The target was a bacterial FAD-binding FR-type domain-containing protein, with the sequence: MFSGVALKRAAVVSVQAFGGFQRLRLRSDVQGFSAGAKVQLLLPSDDMRTYTPISSPDGMVLLGWMHAGGPGARWMSSARSGDELPFVGPQRSLSLDAGPVLLVGDETSVAVAAAFAAERPGQVHAVIQSEAASDVRAAAESVGLRQVDVVARGDTAVTVDAVEARLSTSPDAVVALTGGSELVVGVRDALRRAGVRNIKTKTYWTPGRAGLD

The starting binder was a nanobody (VHH) of 124 residues: QVQLVESGGGLVQAGGSLRLSCAASGFTFSIYADAWFRRAPGKEREFVAAIRWSDGSTYYTDSVKGRFTISRDHAKNTVSLQMNSLRPEDTAVYYCARFVQADDGNPDNLKLYWGQGTRVTVSA

Predicted complex (target, then binder):
């Protein structure tokens, strides 16, 4: 956490809502984030919250899902152009071998899918479990994630079918499972039973606790 | 309830030394790290030093490296900052900070607690 010594600074340039998502464009001291990296913002509430930056020329784009009333969601809901805050990072979080990516997750996974899509044009497909398909598609479009299947929350069988369909046309793809722990474990186990071996996992949140932002 | 109280600030001549202390009480959360920050006149609060709870690893901003030492005393529940070879540029209010885990399912999410600060003035 404290490697790299000084806290970096970011400034909110714009805020835009896409249904239950908030997209923030930040100017920051650091640019050129690797896909799957994380940053940790120190919020005015003295909470520190972790986000996946989508690289932009003058900083980063952040995408937050406003489902829970946590400190990150509250901050993003009230953020305005010109607001400044310190952050730590980038730090490594989800590292994937070169090549095609099939990213599976929930609403908290749209940002990391978009980060990989920006780094690997034409090589990223996302399968997102959500009850808010129109919100997910709008948020994804707004951050350049064009290849998205949205499936019902908790529907492991349909999720696995979508993954297998994509692997049939992209057999070298790494399958990255992200988001809530139940999604990650359930889909991983089902894919392993189906013979899928090239799987990476990163849990962003666990049920029964305050949500991840 | 939770409290961080700094002490040991004062006036010192350049080249001198001071030892700051921070007494912590009332914390029942998992502690990630303790740190010192400072705010010079007309400037924003900046990081000085930190010590990680789990393994005692220490971190310093470049301008104090080699001159300042952060340490923790488990028996006294205190964190200290030994400041040697002080310079006028070290003049600031020094704040103790404690990082605790947010207990929200993500170990990377933290909550910060701040002390009230202790003033250090380094005269030329």
């Amino acid at each position: 956490m404290f490697s790299g010594v000084a806290l970096k600074r970011a400034a909110v340039v714009s805020v835009q809502a896409f249904g239950g998502f908030q997209r923030l464009r930040l100017r920051s001291d650091v640019q050129g984030f690797s896909a799957g990296a994380k940053v940790q913002l120190l919020l005015p509430s003295d909470d520190m919250r972790t986000y996946t930056p989508i690289s932009s020329p003058d900083g980063m784009v952040l995408l937050g899902w406003m489902h829970a009333g946590g400190p990150g969601a509250r901050w993003m809901s009230s953020a305005r152009s010109g607001d400044e805050l310190p952050f730590v990072g980038p730090q490594r979080s989800l590292s994937l071998d070169a090549g095609p990516v099939l990213l599976v997750g929930d609403e908290t996974s749209v940002a990391v899918a978009a980060a990989f899509a920006a780094e690997r044009p034409g090589q990223v497909h996302a399968v997102i479990q959500s009850e808010a398909a129109s919100d997910v598609r709008a948020a994804a479009e707004s951050v350049g994630l064009r290849q998205v299947d949205v499936v019902a929350r908790g529907d492991t069988a349909v999720t696995v079918d979508a993954v297998e369909a994509r692997l049939s046309t992209s057999p070298d793809a790494v399958v990255a499972l992200t988001g809530g722990s139940e999604l990650v474990v359930g889909v991983r186990d089902a894919l392993r039973r189906a013979g899928v071996r090239n799987i990476k996992t990163k849990t962003y949140w666990t049920p029964g606790r305050a949500g991840l932002d | 309830q939770v409290q961080l109280v700094e002490s040991g600030g004062g006036l010192v001549q350049a080249g001198g030394s001071l030892r700051l202390s921070c007494a912590a009480s009332g914390f029942t959360f998992s502690i990630y790290a303790d740190a010192w920050f400072r705010r010079a006149p007309g400037k924003e609060r900046e990081f000085v030093a930190a010590i990680r709870w789990s393994d005692g690893s220490t971190y310093y901003t470049d301008s104090v490296k080699g001159r300042f030492t952060i340490s923790r005393d488990h028996a006294k529940n205190t964190v200290s900052l030994q400041m040697n070879s002080l310079r006028p540029e070290d003049t600031a209010v020094y704040y103790c900070a404690r990082f605790v885990q947010a207990d929200d399912g993500n170990p990377d999410n933290l909550k910060l607690y701040w002390g009230q600060g202790t003033r250090v003035t380094v005269s030329a």

The site comprised the target's N-terminal residues M1 and F2, a largely strand-forming stretch from K38 to T50, and a loop near the C-terminus that includes R209. In the starting model, several binder side chains surrounded target F2, while the binder's CDR3 loop ran alongside target D46 to T50 and reached the C-terminal loop. Residues are numbered sequentially along each chain, not by an antibody convention. All structures were computer-generated, and effects on binding were predicted from them rather than measured.

## Trial 1: D104E and N109Y

According to the model, binding after D104E and N109Y fell far below that of the starting design, which remained the working design. Binder D104 had formed a salt bridge with target R49, and binder N109 had hydrogen-bonded to target T50. The variant could not be placed reliably. A tyrosine ring may not fit where the small amide sat, although the longer acid could also have contributed.

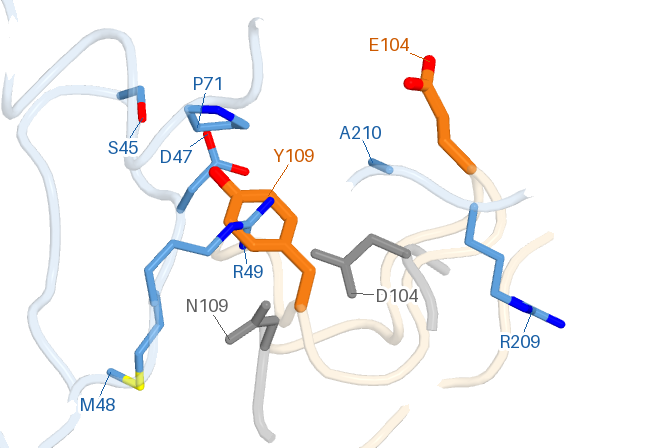
N109Y and D104E overlaid on the earlier pose, with old side chains gray, new ones orange, and target residues, including D47, R49 and R209, blue. Each close-up shows one of several predicted models, with close polar atoms joined by dashes; the description keeps to bonds found in a majority of the models.

## Trial 2: D104E and K111L

Modeling suggested that, upon D104E and K111L, the binder lost much of its affinity. No dependable pose emerged. Binder K111 had paired with target D47 and hydrogen-bonded to the backbone of target S45, neither of which a leucine side chain can do. However, D104E was shared with the first trial and might account for both losses.

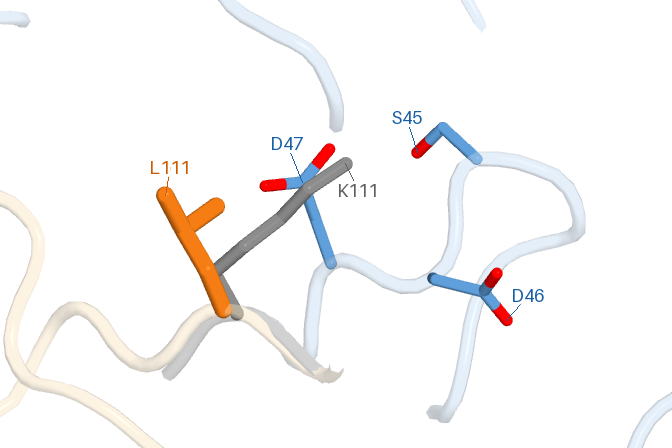
K111L overlaid on the earlier pose, beside target S45, D46 and D47.

## Trial 3: Y59I and N109Y

The variant carrying Y59I and N109Y was predicted to destabilize binding severely. Binder Y59, in CDR2, had rested against target F2, so the pair removed an aromatic contact along with the amide that bonded to target T50. The recurrence of N109Y cast suspicion on that change, but the pose was uncertain and neither change was tested alone.

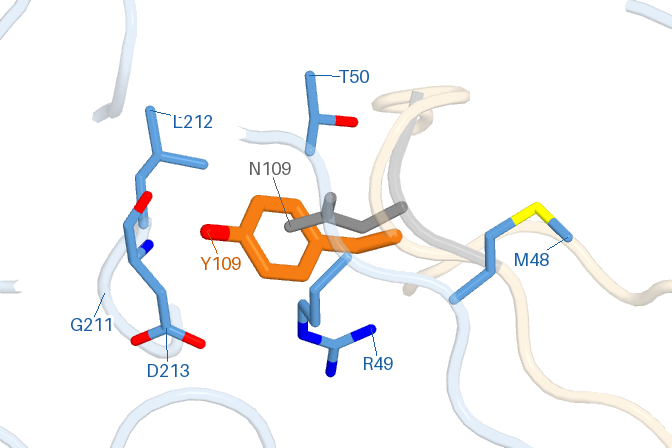
N109Y superimposed on the earlier pose, near target M48, R49 and T50.

## Trial 4: Y32F and F99I

The computed outcome of Y32F and F99I was no real change in binding, and they were not adopted. Binder F32 still touched target M1, suggesting that the tyrosine hydroxyl mattered little. Binder I99 kept the contact with target F2 but lost that with M48, which binder L112 picked up. A smaller hydrophobic residue thus appeared tolerable at position 99.

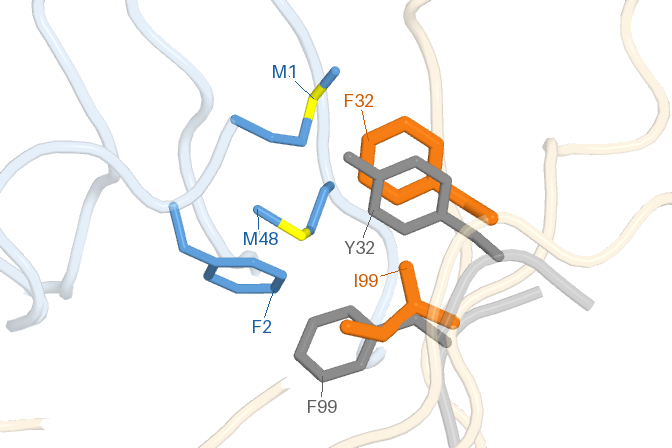
Y32F and F99I with target M1, F2 and M48.

## Trial 5: A33L and D108L

With A33L and D108L in place, the target was predicted to be engaged far less well than by the working design. Binder A33 had lain against target F2, and binder D108 had formed a salt bridge with target K38. Leucine could crowd the first position and cannot supply the charge at the second, though no trustworthy pose was available to distinguish these effects.

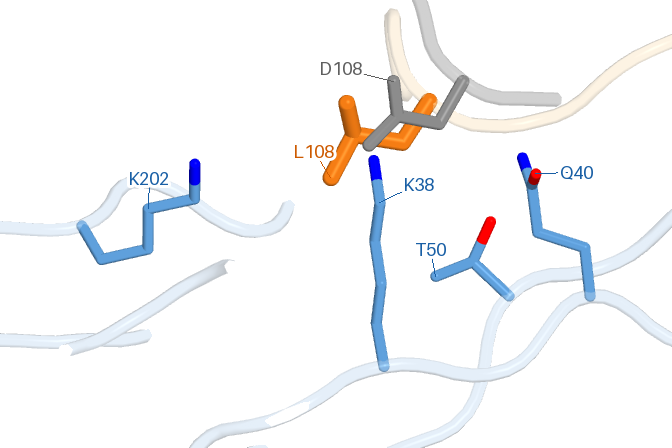
D108L among target K38, Q40, T50 and K202.

## Trial 6: F99W and N106D

F99W and N106D in the binder were expected to lower affinity sharply. Binder F99 had fitted against target F2 and M48, whereas binder N106 only grazed target T50 and Y204. The variant's placement was unresolved. The larger indole may have overfilled the hydrophobic cluster, or the added acid may have been unfavorable in an already acidic loop.

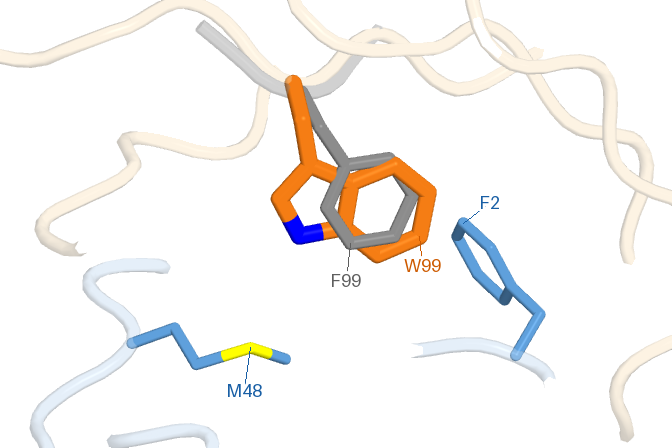
F99W overlaid on the earlier pose, next to target F2 and M48.

## Trial 7: L110Y and K111R

In the model, binding after L110Y and K111R moved upward, and this variant became the working design. Binder Y110 kept the leucine's contacts with target M1 and M48, including the main-chain hydrogen bond to M48, and added a backbone hydrogen bond to target R49. Binder R111 retained the salt bridge with target D47 but lost the bond to S45. Elsewhere, binder F29 reached target L212 and binder F99 reached target M1. An aromatic ring plausibly filled the space beside the methionines better, although this trial alone could not apportion the gain.

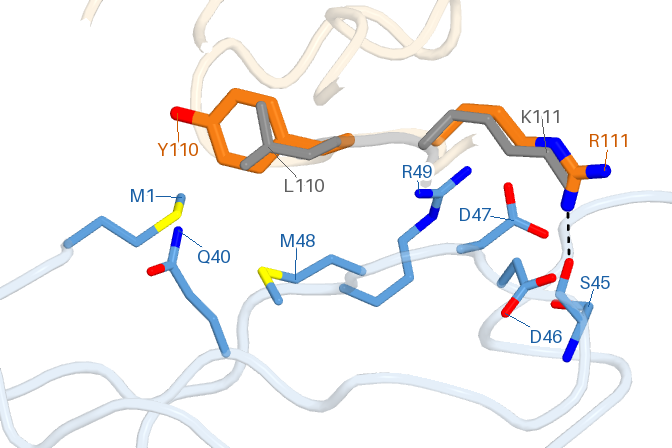
L110Y and K111R with target M1 and the stretch from S45 to R49.

## Trial 8: D104N and G105H

Modeling indicated that D104N and G105H cost the binder a great deal of affinity. Neutral N104 lost the salt bridge to target R49. Binder H105, replacing a glycine that scarcely met the target, lay against target T206 and P207 and made a main-chain hydrogen bond with T206. These additions apparently could not offset the loss of the charge, of glycine's flexibility, or of both.

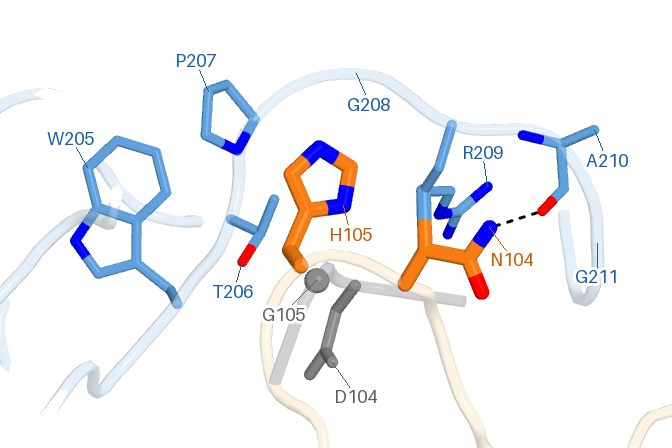
G105H and D104N beside the target loop from W205 to G211.

## Trial 9: D104K and G105N

For D104K and G105N, the predicted verdict was strong destabilization of the complex. Binder K104 found no lasting partner, and N105 only brushed target T206. Binder F29, D108 and Y110 also lost contacts. Replacing an acid with a base near target R49 and R209 may have caused repulsion that unsettled the wider interface.

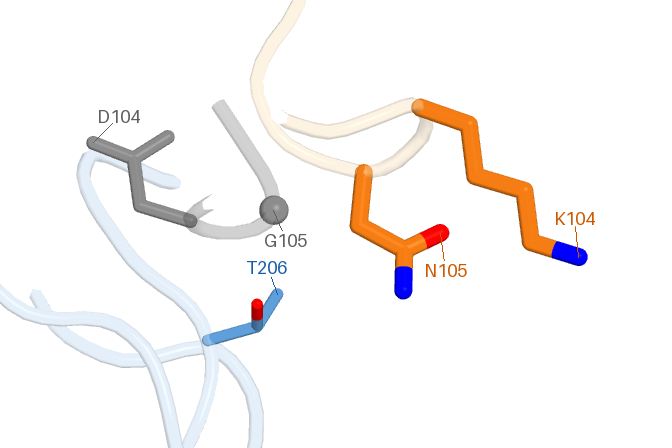
G105N and D104K near target T206, with the earlier binder overlaid on the new pose.

## Trial 10: F29L and D108Y

The predicted outcome of F29L and D108Y was a large loss of binding. Binder L29 no longer held against target L212. Binder Y108 preserved the backbone hydrogen bonds to target Q40 and T50, but gave up the packing against K38 and T50 and the salt bridge to K38. The missing charge pair was a plausible cause, though F29L may have shared responsibility.

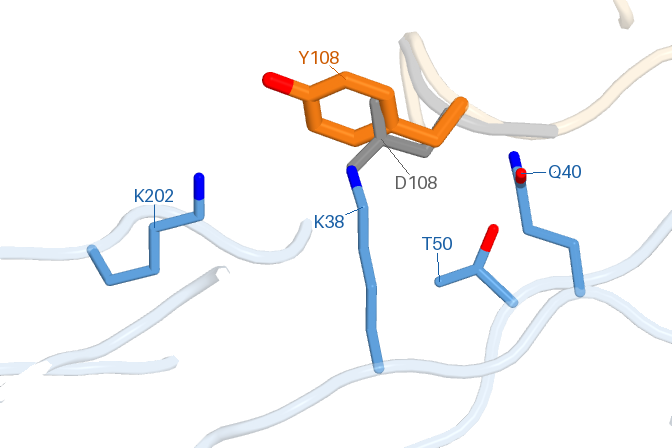
D108Y with target K38, Q40, T50 and K202.

## Trial 11: F99E and N106H

With F99E and N106H in place, modeled engagement was far poorer than for the working design, and no convincing pose was found. Binder F99 had contacted target M1, F2 and M48, a nonpolar setting in which burying a carboxylate should be costly. The second change also replaced binder N106, which by then hydrogen-bonded to the backbone of target Y204.

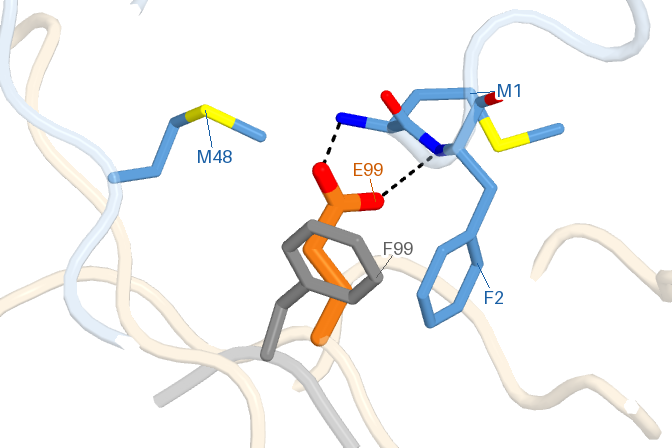
F99E beside target M1, F2 and M48.

## Trial 12: F29T and F99N

F29T and F99N were expected to reduce affinity greatly. Binder T29 lost the contact with target L212, and N99 kept target F2 but not M1 or M48. Binder F47 and Y59 also came away from F2, suggesting that a small polar residue at position 99 may have loosened the surrounding cluster.

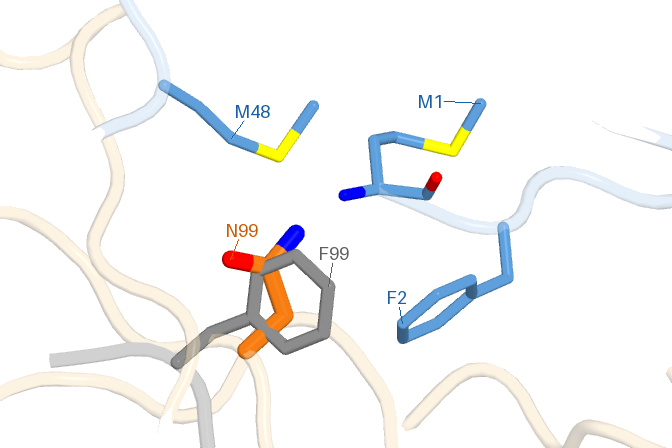
F99N with target M1, F2 and M48.

## Trial 13: G105M and D108G

By the model's estimate, binding after G105M and D108G moved downward. Binder M105 gained a contact with target R209, while G108 kept the backbone hydrogen bonds but lost the aspartate's packing and its salt bridge to target K38. Binder F29 also left target L212. The decline was milder than with leucine or tyrosine at position 108, perhaps because glycine adds no bulk, although the accompanying changes differed.

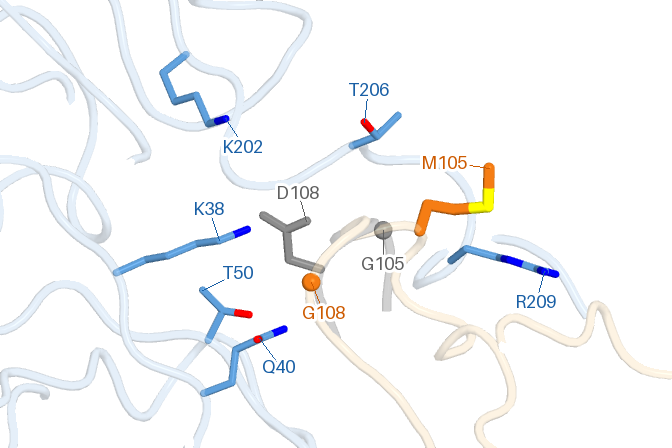
D108G and G105M with target K38, Q40, T50, T206 and R209.

## Trial 14: Y110F and R111K

Modeling suggested that, upon Y110F and R111K, the binder gained affinity, and both changes entered the working design. Binder F110 reproduced the tyrosine's contacts with target M1, M48 and R49. The restored K111 bonded to the backbone of target S45 but lacked the arginine's salt bridge to D47. The contacts did not clearly explain the gain; a ring without a hydroxyl may simply suit the methionines better.

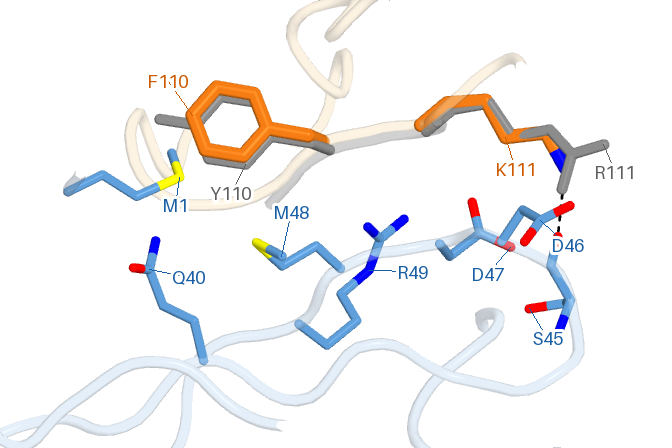
Y110F and R111K with target M1, S45, D47, M48 and R49.

## Trial 15: D103W and N106W

The pair D103W and N106W was computed to be destabilizing for binding. Binder W103 exchanged a salt bridge with target R209 for contact with L212. Binder W106 exchanged a hydrogen bond for packing against target T108, Y204 and W205. Binder D104 and G105 gained polar contacts, but binder D108 no longer packed against target K38. The added bulk seemingly did not repay the interactions it displaced.

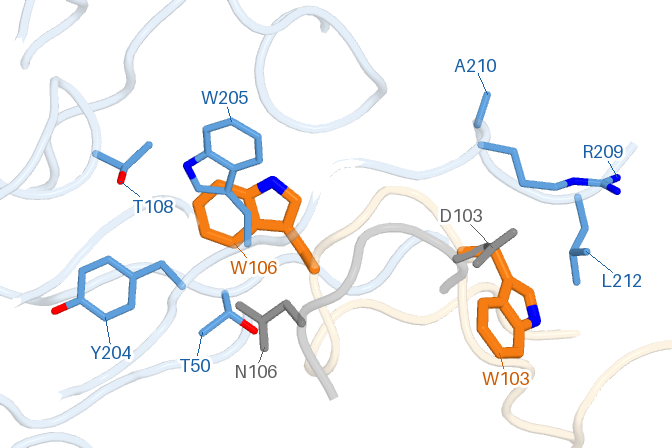
D103W and N106W with target T108, Y204, W205, R209 and L212.

## Trial 16: Y32F and N109Q

The modeled outcome of Y32F and N109Q was a large loss of binding. Binder F32 kept its contacts with target M1 and F2. Binder Q109 still bonded to the backbone of target T50 and gained a bond to R49, but lost the other bond to T50, while binder F110 lost its backbone bond to R49. Since Y32F had appeared tolerable in trial 4, the longer amide was the likelier cause.

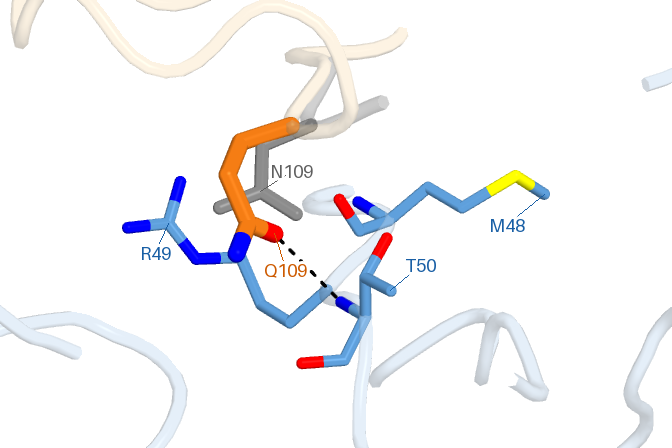
N109Q beside target M48, R49 and T50.

## The final design and the preferences of the site

The best design overall was that of trial 14: QVQLVESGGGLVQAGGSLRLSCAASGFTFSIYADAWFRRAPGKEREFVAAIRWSDGSTYYTDSVKGRFTISRDHAKNTVSLQMNSLRPEDTAVYYCARFVQADDGNPDNFKLYWGQGTRVTVSA

It was predicted to bind far better than the starting design. Because position 111 had returned to lysine, the two differed only by L110F, which isolated that change as the source of the net gain.

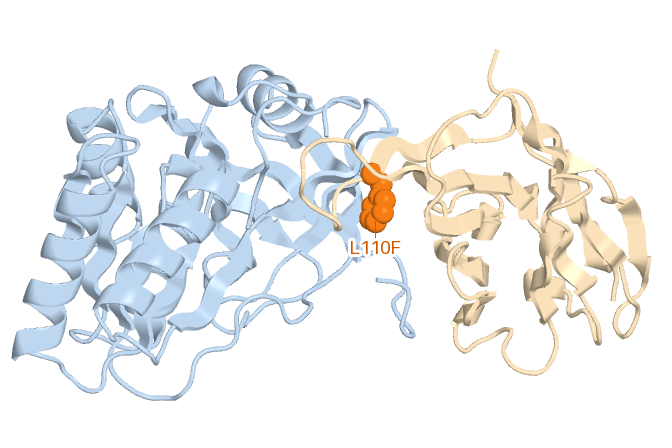
The final complex, with the target pale blue, the binder pale orange and the L110F side chain as orange spheres.

The predictions favored a binder that covers target M1, F2 and M48 with nonpolar side chains. Phenylalanine was preferred to leucine at binder position 110. Position 99 accommodated phenylalanine or isoleucine, whereas variants with a larger, polar or charged residue there fared badly. Binder Y32, A33, F47, A50 and Y59 completed the enclosure of target F2.

Alongside this cluster, the predictions favored short polar residues in CDR3: aspartate at 108 facing target K38, asparagine at 109 facing target T50, and aspartates at 103 and 104, followed by G105 and N106, near the target's C-terminal loop. Main-chain hydrogen bonds from binder positions 110 and 112 held CDR3 against the target strand. The polar preferences rested on paired changes and were therefore less certain than the result at position 110. Within that limit, the models argued against removing or reversing the CDR3 acids, lengthening D104 or N109, and trading polar contacts for bulk.